# Editing a nanobody against toluene monooxygenase

The starting design was a 117-residue nanobody, modelled on a protein chain from bacterial toluene monooxygenase. All structures and binding effects described here were computed estimates, and only experiments could confirm them.

Target sequence: MMSEEVAGVYDRVGPVLQAGTVTNAIIAAIKDLNKDVMVVDRGAYVRVLVPQCCVVTRSAIEKHLGRPFRFPGELETVMSAFKGSLQLNQEDAAWRFAVRTRKSG

Starting nanobody: QVQLVESGGGLVQAGGSLRLSCAASGILLSGYTVAWYRQDPGKQRALVARIFSTGYTFYDDSVKGRFTISRDNAKNTVHLQMNSLKPEDTAVYYCNAIDADLFVDYWGQGTQVTVSS

Folding the sequences together gives this model.
């Protein structure tokens, strides 16, 4: 459950995705490309968490979806939230753990 | 006792504009992902636009260049500026706010937008 994981996992990152066929393919692609993938399914939403860095690619999603995938647009359509610093381009997405640096001011 | 209240809907002629507002009480929207969804009769709600707490925005292709989502944290509101409206934009529009850490989302009751040809 989310409360217990929040208490013990400070460096996990990744998307919250709206449930559906597209999301199933994205989750499968994330599992292919990352280790220690945690999936928290709450019915309407699925949170995906990976230690330190979560990556996914257009090609890995297309492999599971069985059709061309409009990247990043279709990912953005189903992504309701995310944890970490998001970096998107036409080929891949990454959510990275960013250690908060204390500012002097 | 969290409430989201949409306003600004109504009847407008094609080519016109409307500005929808989502006002929140019981939560501070600055920490939430906020989205506008539309619902056509007999269909599931479809995403129109989203603004993340970071300020990153996303638009469905059908509304890019015509609609703008924005956040006013001082007034605890989110807006959808709808320009160049088409009859196909006719729908009930819902405000949605999600707290992804708690897996809790909130919905307003919706506001009707009707675009006449």
């Amino acid at each position: 459950m989310m409360s217990e994981e929040v208490a013990g996992v400070y460096d996990r990152v990744g998307p919250v995705l709206q449930a559906g066929t597209v999301t199933n393919a994205i989750i499968a692609a994330i599992k292919d490309l990352n280790k220690d993938v945690m999936v928290v399914d709450r019915g309407a939403y699925v949170r995906v968490l990976v230690p330190q860095c979560c990556v996914v690619t257009r090609s890995a999603i297309e492999k599971h979806l069985g059709r061309p995938f409009r990247f990043p647009g279709e990912l953005e359509t189903v992504m309701s939230a995310f944890k970490g610093s998001l970096q998107l381009n036409q080929e891949d997405a990454a959510w990275r753990f960013a250690v908060r640096t204390r500012k002097s001011g | 006792q969290v409430q989201l209240v949409e306003s600004g809907g109504g009847l407008v002629q094609a080519g016109g504009s409307l500005r929808l507002s989502c006002a929140a009480s019981g939560i501070l929207l600055s920490g939430y992902t906020v989205a506008w969804y539309r619902q056509d009769p007999g269909k599931q709600r479809a995403l129109v636009a989203r603004i993340f707490s970071t300020g990153y925005t996303f638009y469905d292709d059908s509304v890019k260049g015509r609609f703008t989502i924005s956040r006013d944290n001082a007034k605890n509101t989110v807006h959808l500026q709808m320009n160049s409206l088409k009859p196909e934009d006719t729908a009930v529009y819902y405000c949605n706010a999600i707290d992804a850490d708690l897996f809790v989302d909130y919905w307003g009751q919706g506001t009707q937008v009707t675009v006449s040809s």

Residues are numbered sequentially along each chain, without an antibody numbering scheme.

The nanobody sat across a target helix and the neighboring strands. On the helix side, its framework L47 rested on target T77, and its CDR2 residues F58 and Y56 lay against target E76, with Y56 forming a hydrogen bond. Binder R50 and the CDR1 residue T33 hydrogen-bonded to target backbone between E76 and S80, while binder F52 covered target M79, A81 and F82. CDR3 gathered around target Y45 and R47. Salt bridges joined binder D101 to target R47 and binder D61 to target R70.

Each mutant carried one binder edit and was compared with its parent, the best design up to that point.

## F52L

F52L, in CDR2, reduced predicted binding. The parent's phenylalanine had lain across target M79, A81 and F82, but the mutant could not be placed with confidence. Leucine is hydrophobic too, so the loss suggested that this patch needed the breadth or flatness of a ring.

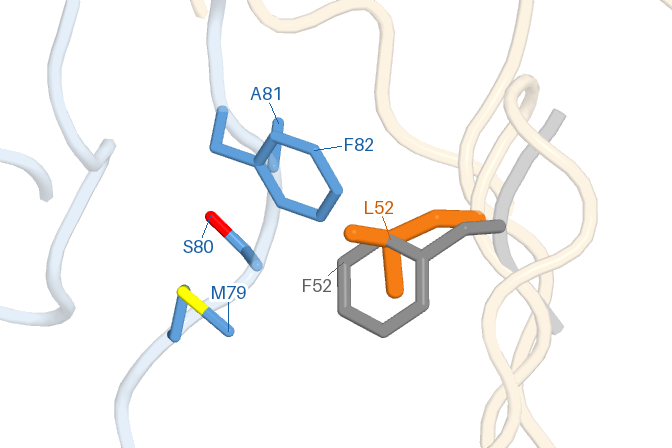
F52L beside target M79, S80, A81 and F82, with the old side chain gray, the new one orange and target residues blue. Throughout, dashed lines are the polar contacts of just the one model drawn; the text goes by what most predictions agree on, which may be fewer bonds.

## F52Q

Predicted binding fell sharply with F52Q, and again no reliable pose emerged. Glutamine both removed the ring and offered a polar amide to the nonpolar side chains of target M79, A81 and F82, which may explain why it fared worse than leucine. The parent kept F52.

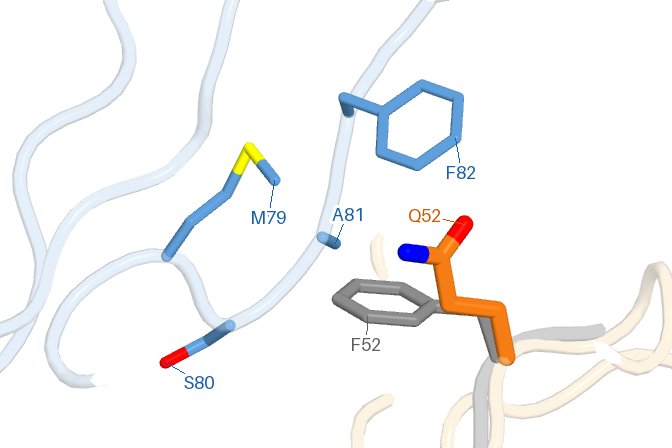
F52Q, laid onto the parent's pose, with target M79, S80, A81 and F82.

## I98M

The CDR3 edit I98M left predicted binding essentially unchanged. Isoleucine had only grazed target Y45 and S80, whereas the more flexible methionine settled against Y45. A hydrogen bond also appeared between binder Y37 and target Q18. These added contacts brought no clear advantage, and the edit was not kept.

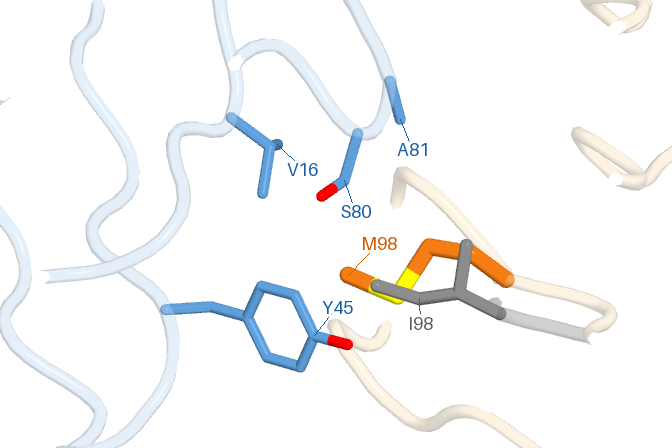
I98M with target V16, Y45, S80 and A81.

## R50S

R50S, in CDR2, was computed to be strongly unfavorable. Arginine had rested on target S80 and hydrogen-bonded to the backbone of E76 and M79, where the helix gives way to a loop. The mutant's placement was uncertain. Backbone carbonyls near a helix end make good partners for a positive side chain, and serine probably lacked both the reach and the charge.

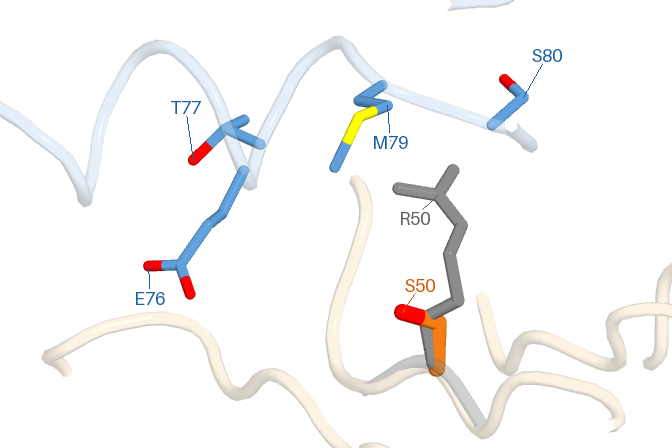
R50S, superimposed on the parent's pose, near target E76, T77, M79 and S80.

## Y56N

With Y56N, also in CDR2, predicted binding was reduced. Tyrosine had leaned on target E76 and hydrogen-bonded to it, while the mutant gave no dependable pose. Asparagine can donate hydrogen bonds as well, but it may have been too short to deliver one from this position.

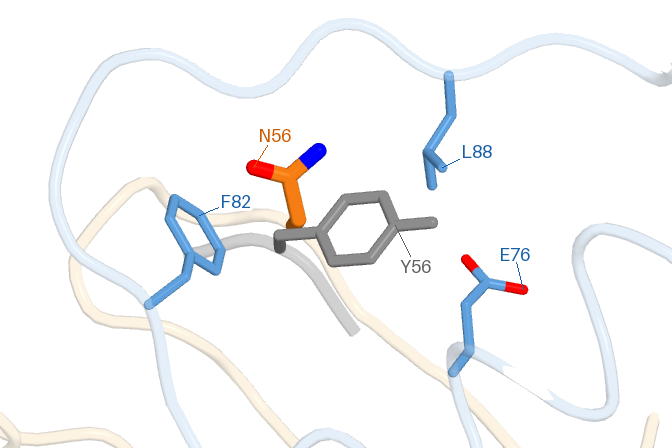
Y56N with target E76, F82 and L88.

## F58W

Predicted binding was greatly reduced by the CDR2 edit F58W. Phenylalanine had fitted against G73, E76 and T77 on the target helix, and with tryptophan the complex could not be modelled confidently. A plausible reading was that the larger double ring had too little room against the helix.

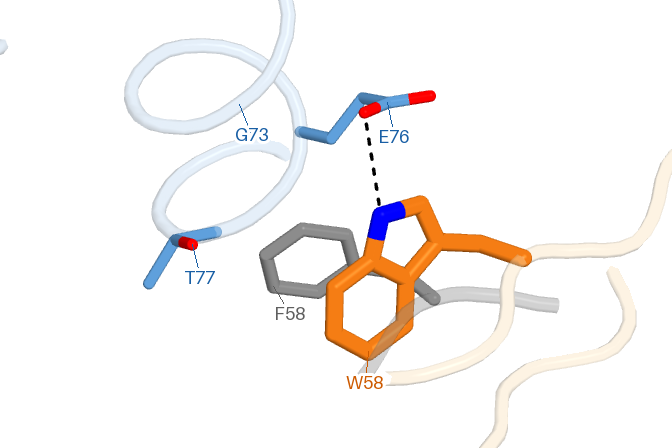
F58W beside target G73, E76 and T77.

## F103L

F103L, in CDR3, greatly improved predicted binding. Phenylalanine had contacted target V40, R42, Y45 and R47. Leucine kept the contacts with both arginines, gave up V40 and Y45, and reached V16.

Arginine's charged tip sits on a hydrocarbon stem, so a nonpolar side chain can pack well beside it. The smaller, branched leucine may have fitted between those stems and V16 more comfortably than a rigid ring, although the contacts alone did not explain the size of the gain. This mutant became the parent.

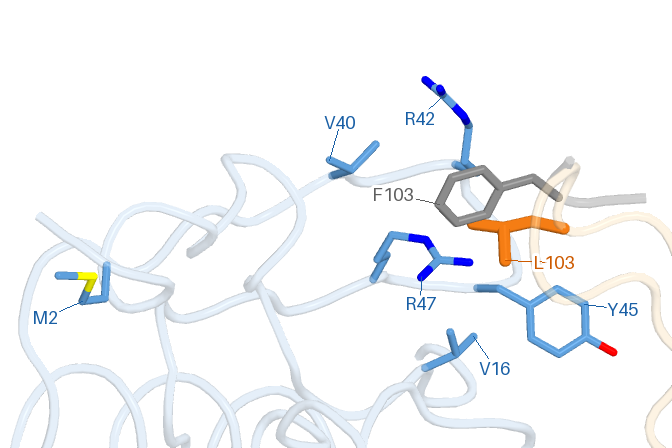
F103L among target M2, V16, V40, R42, Y45 and R47.

## R50Y

On the new parent, R50Y was computed to be highly unfavorable. Arginine's backbone hydrogen bonds here included target T77 as well as E76 and M79, and the mutant had no trustworthy pose. Tyrosine is long, but a neutral hydroxyl on a stiff ring was probably a poor substitute for a flexible, positively charged donor.

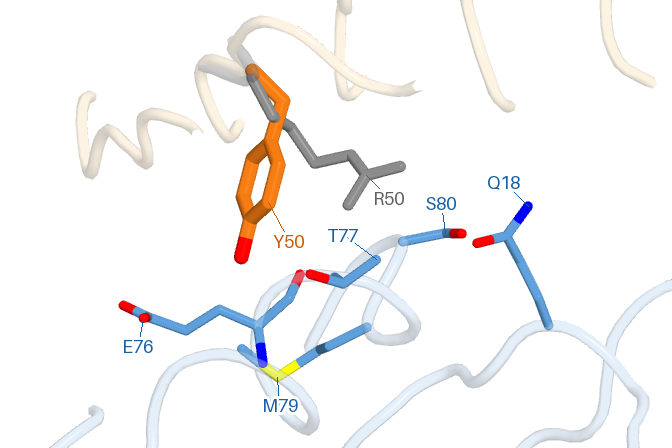
R50Y, overlaid on the parent's pose, with target Q18, E76, T77, M79 and S80.

## Y56R

Y56R made no appreciable difference to predicted binding. Tyrosine's hydrogen bond to target E76 was lost. Arginine did not pair with that glutamate, as its charge might have suggested, but lay against target F82 and L86 and hydrogen-bonded to the L86 backbone. One attachment apparently compensated for the other, and the parent retained tyrosine.

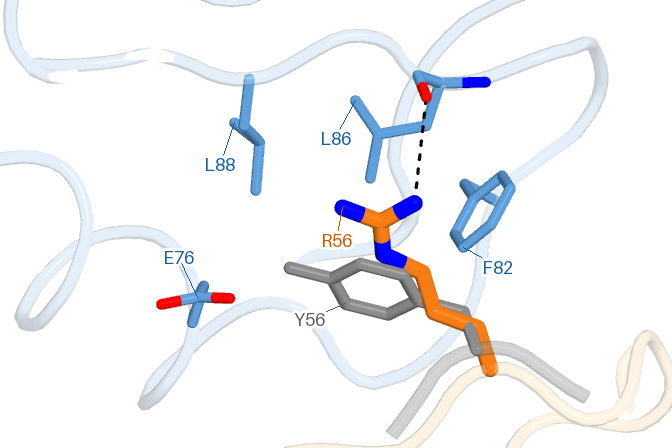
Y56R with target E76, F82, L86 and L88.

## Y56G

A large reduction in predicted binding followed Y56G. Glycine lost the hydrogen bond to target E76 and made no lasting contact of its own. Other binder residues also let go: R50 of the target T77 backbone, F52 of M79, and T54 of F82. Removing the side chain, or making the backbone more flexible, may have unsettled CDR2 more widely.

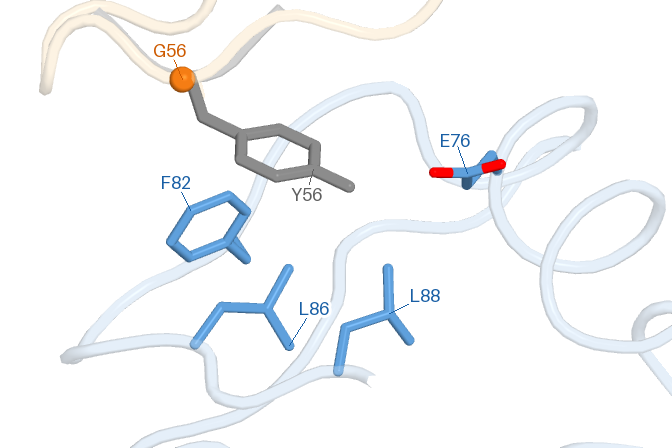
Y56G near target E76, F82, L86 and L88.

## Y56V

Y56V was also computed to be very unfavorable. Valine could not reproduce the hydrogen bond to target E76 and found no stable contact in exchange. Since asparagine and glycine had lost ground while arginine held level, position 56 seemed to need a long side chain that could reach the target and donate a hydrogen bond.

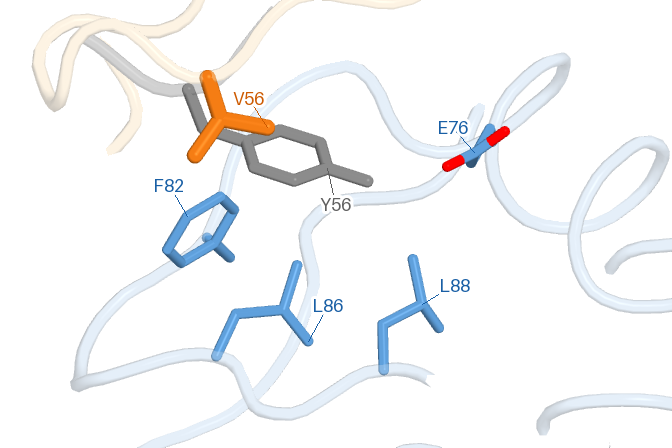
Y56V alongside target E76, F82, L86 and L88.

## I98F

Predicted binding was improved by I98F. In this parent, isoleucine lay against target Y45 and S80. Phenylalanine kept both and extended to V16 and A81, the former also touched by binder L103. A broad ring probably covered these largely nonpolar strand residues more fully than isoleucine, or than methionine had in the earlier background. The mutant carrying F103L and I98F became the parent.

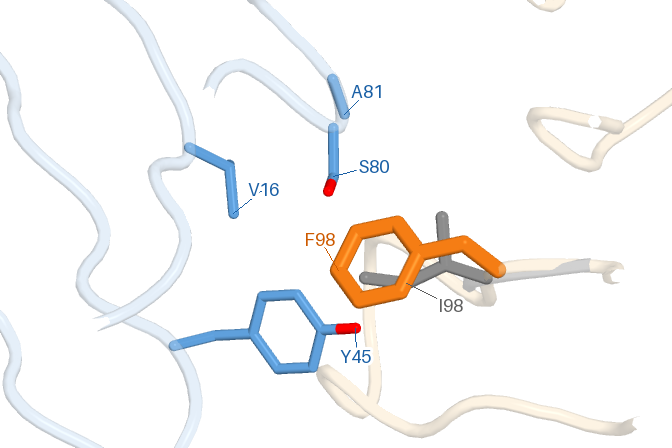
I98F against target V16, Y45, S80 and A81.

## Y56R with F98 in place

Y56R, repeated on this parent, again left predicted binding about the same. Tyrosine now touched target L86 and L88 besides hydrogen-bonding to E76. Arginine once more lay along F82 and L86 and bonded to the L86 backbone. The two long side chains appeared to offer comparable ways of reaching the target, and Y56 stayed.

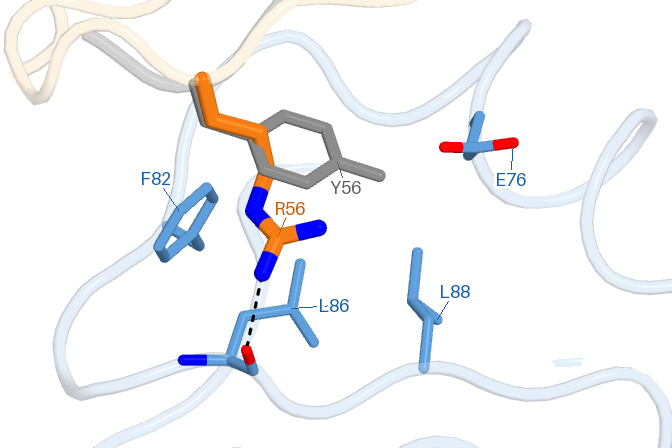
Y56R in the F98 background, with target E76, F82, L86 and L88.

## F58T

Predicted binding was effectively unchanged by F58T. Phenylalanine had contacted target E76 and T77, while threonine touched only E76. Losing the ring at so little cost suggested that it contributed modestly here, and that tryptophan's earlier penalty had come from excess bulk. The edit was not carried forward.

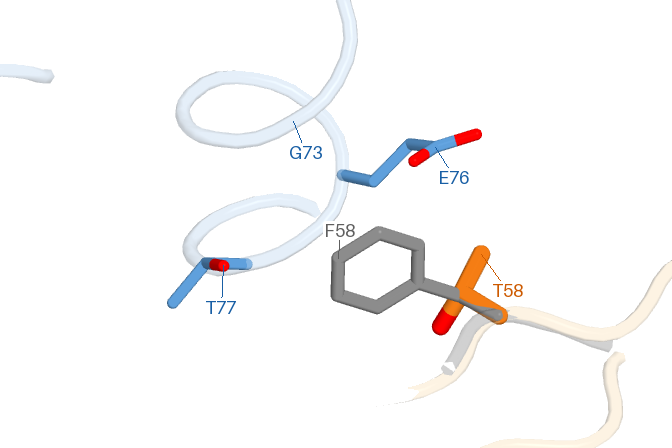
F58T next to target G73, E76 and T77.

## F58K

F58K was computed to be unfavorable. Lysine stayed against target E76 and formed a salt bridge with it, but lost phenylalanine's contact with T77. That loss was unlikely to be the whole cause, because threonine had shared it without penalty. The salt bridge may have failed to repay the cost of stripping water from a charge and restraining a flexible side chain.

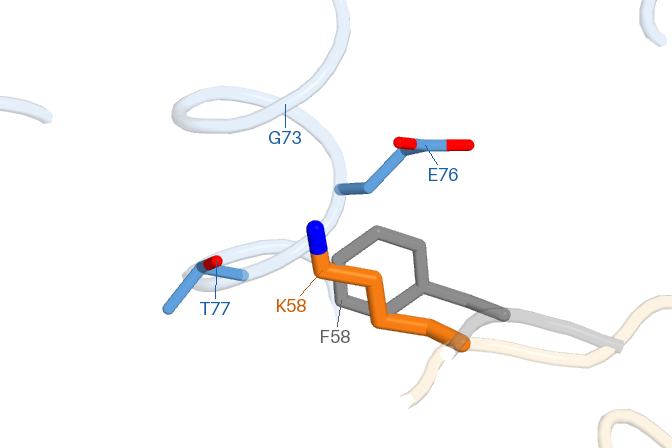
F58K with target G73, E76 and T77.

## R50S with F98 and L103 in place

R50S reduced predicted binding in this background too, though less severely than in the starting design. The hydrogen bonds to the backbone of target E76, T77 and M79 disappeared, and serine made no persistent contact. Binder F58 picked up target G73 without making up the difference. The edited CDR3 may have cushioned the loss.

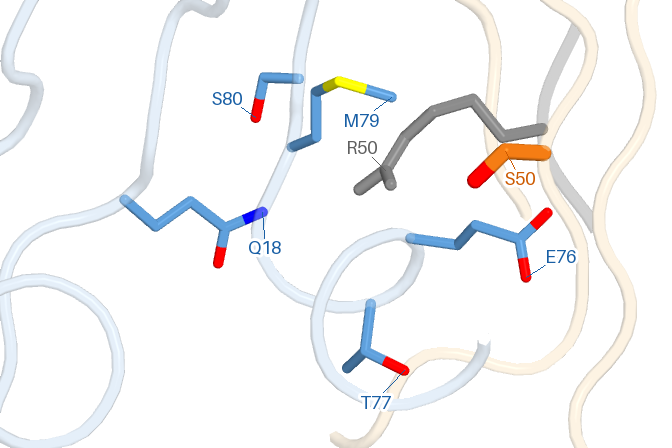
R50S near target Q18, E76, T77, M79 and S80.

## T54H

The CDR2 edit T54H was neutral for predicted binding. Threonine had touched target F82, whereas histidine made no consistent contact with the target. The threonine contact therefore seemed dispensable, but histidine offered no gain and was not adopted.

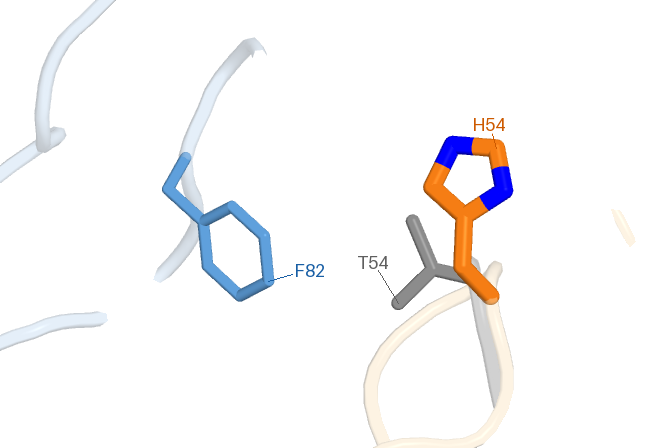
T54H beside target F82.

## R50K

With R50K, predicted binding stayed about level. Lysine preserved arginine's hydrogen bonds to the backbone of target E76, T77 and M79, and binder F58 gained contact with G73. Set against serine and tyrosine, this suggested that the site needed a long, positively charged donor, which either basic residue could supply. The parent kept R50.

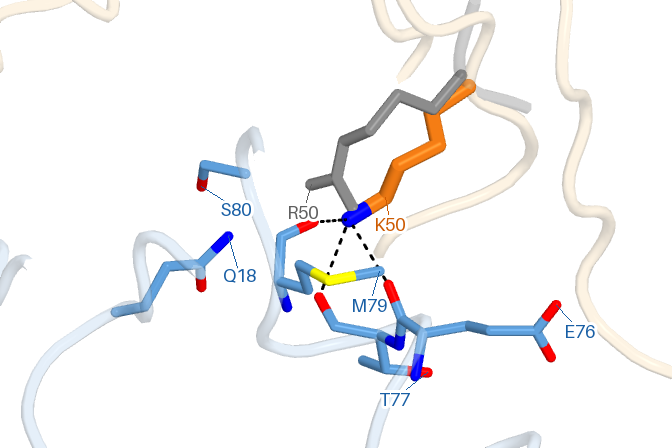
R50K with target Q18, E76, T77, M79 and S80.

## The final design: F103L and I98F

The best design carried F103L and I98F, both in CDR3. Its predicted binding was greatly improved over the start, and its interface was modelled with confidence.

Final nanobody: QVQLVESGGGLVQAGGSLRLSCAASGILLSGYTVAWYRQDPGKQRALVARIFSTGYTFYDDSVKGRFTISRDNAKNTVHLQMNSLKPEDTAVYYCNAFDADLLVDYWGQGTQVTVSS

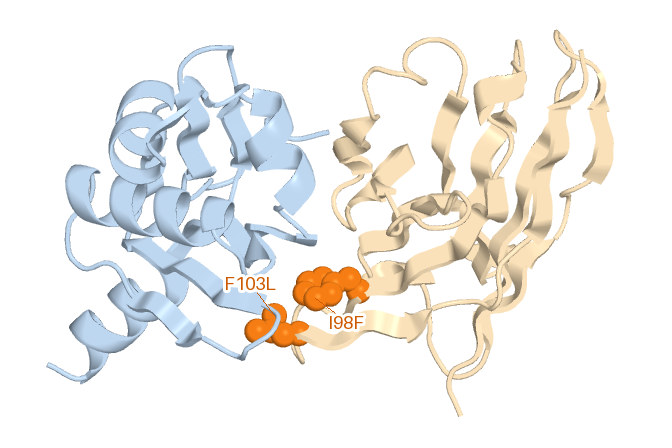
The final complex, with the target pale blue, the binder pale orange and the side chains that differ from the start shown as orange spheres.

## What the predictions favored

On the target's strands, the predictions favored nonpolar side chains of the right shape: phenylalanine at binder position 98, over V16, Y45, S80 and A81, and leucine at 103, against V16, R42 and R47. Adding a ring helped at one site, and removing one helped at the other.

In CDR2, they favored phenylalanine at 52 over target M79 to F82, and arginine or lysine at 50 to engage the backbone of target E76, T77 and M79. Binder position 56 suited a long donor, either tyrosine reaching target E76 or arginine reaching L86. Position 58 accepted the neutral phenylalanine or threonine against the helix, and position 54 tolerated histidine. The final model also retained hydrogen bonds from binder T33, A100 and D105 to target S80, R47 and Y45, respectively, though no mutant tested their importance.

The predictions argued against leucine or glutamine at binder position 52, serine or tyrosine at 50, short side chains at 56, and tryptophan or lysine at 58, even when lysine offered a new salt bridge.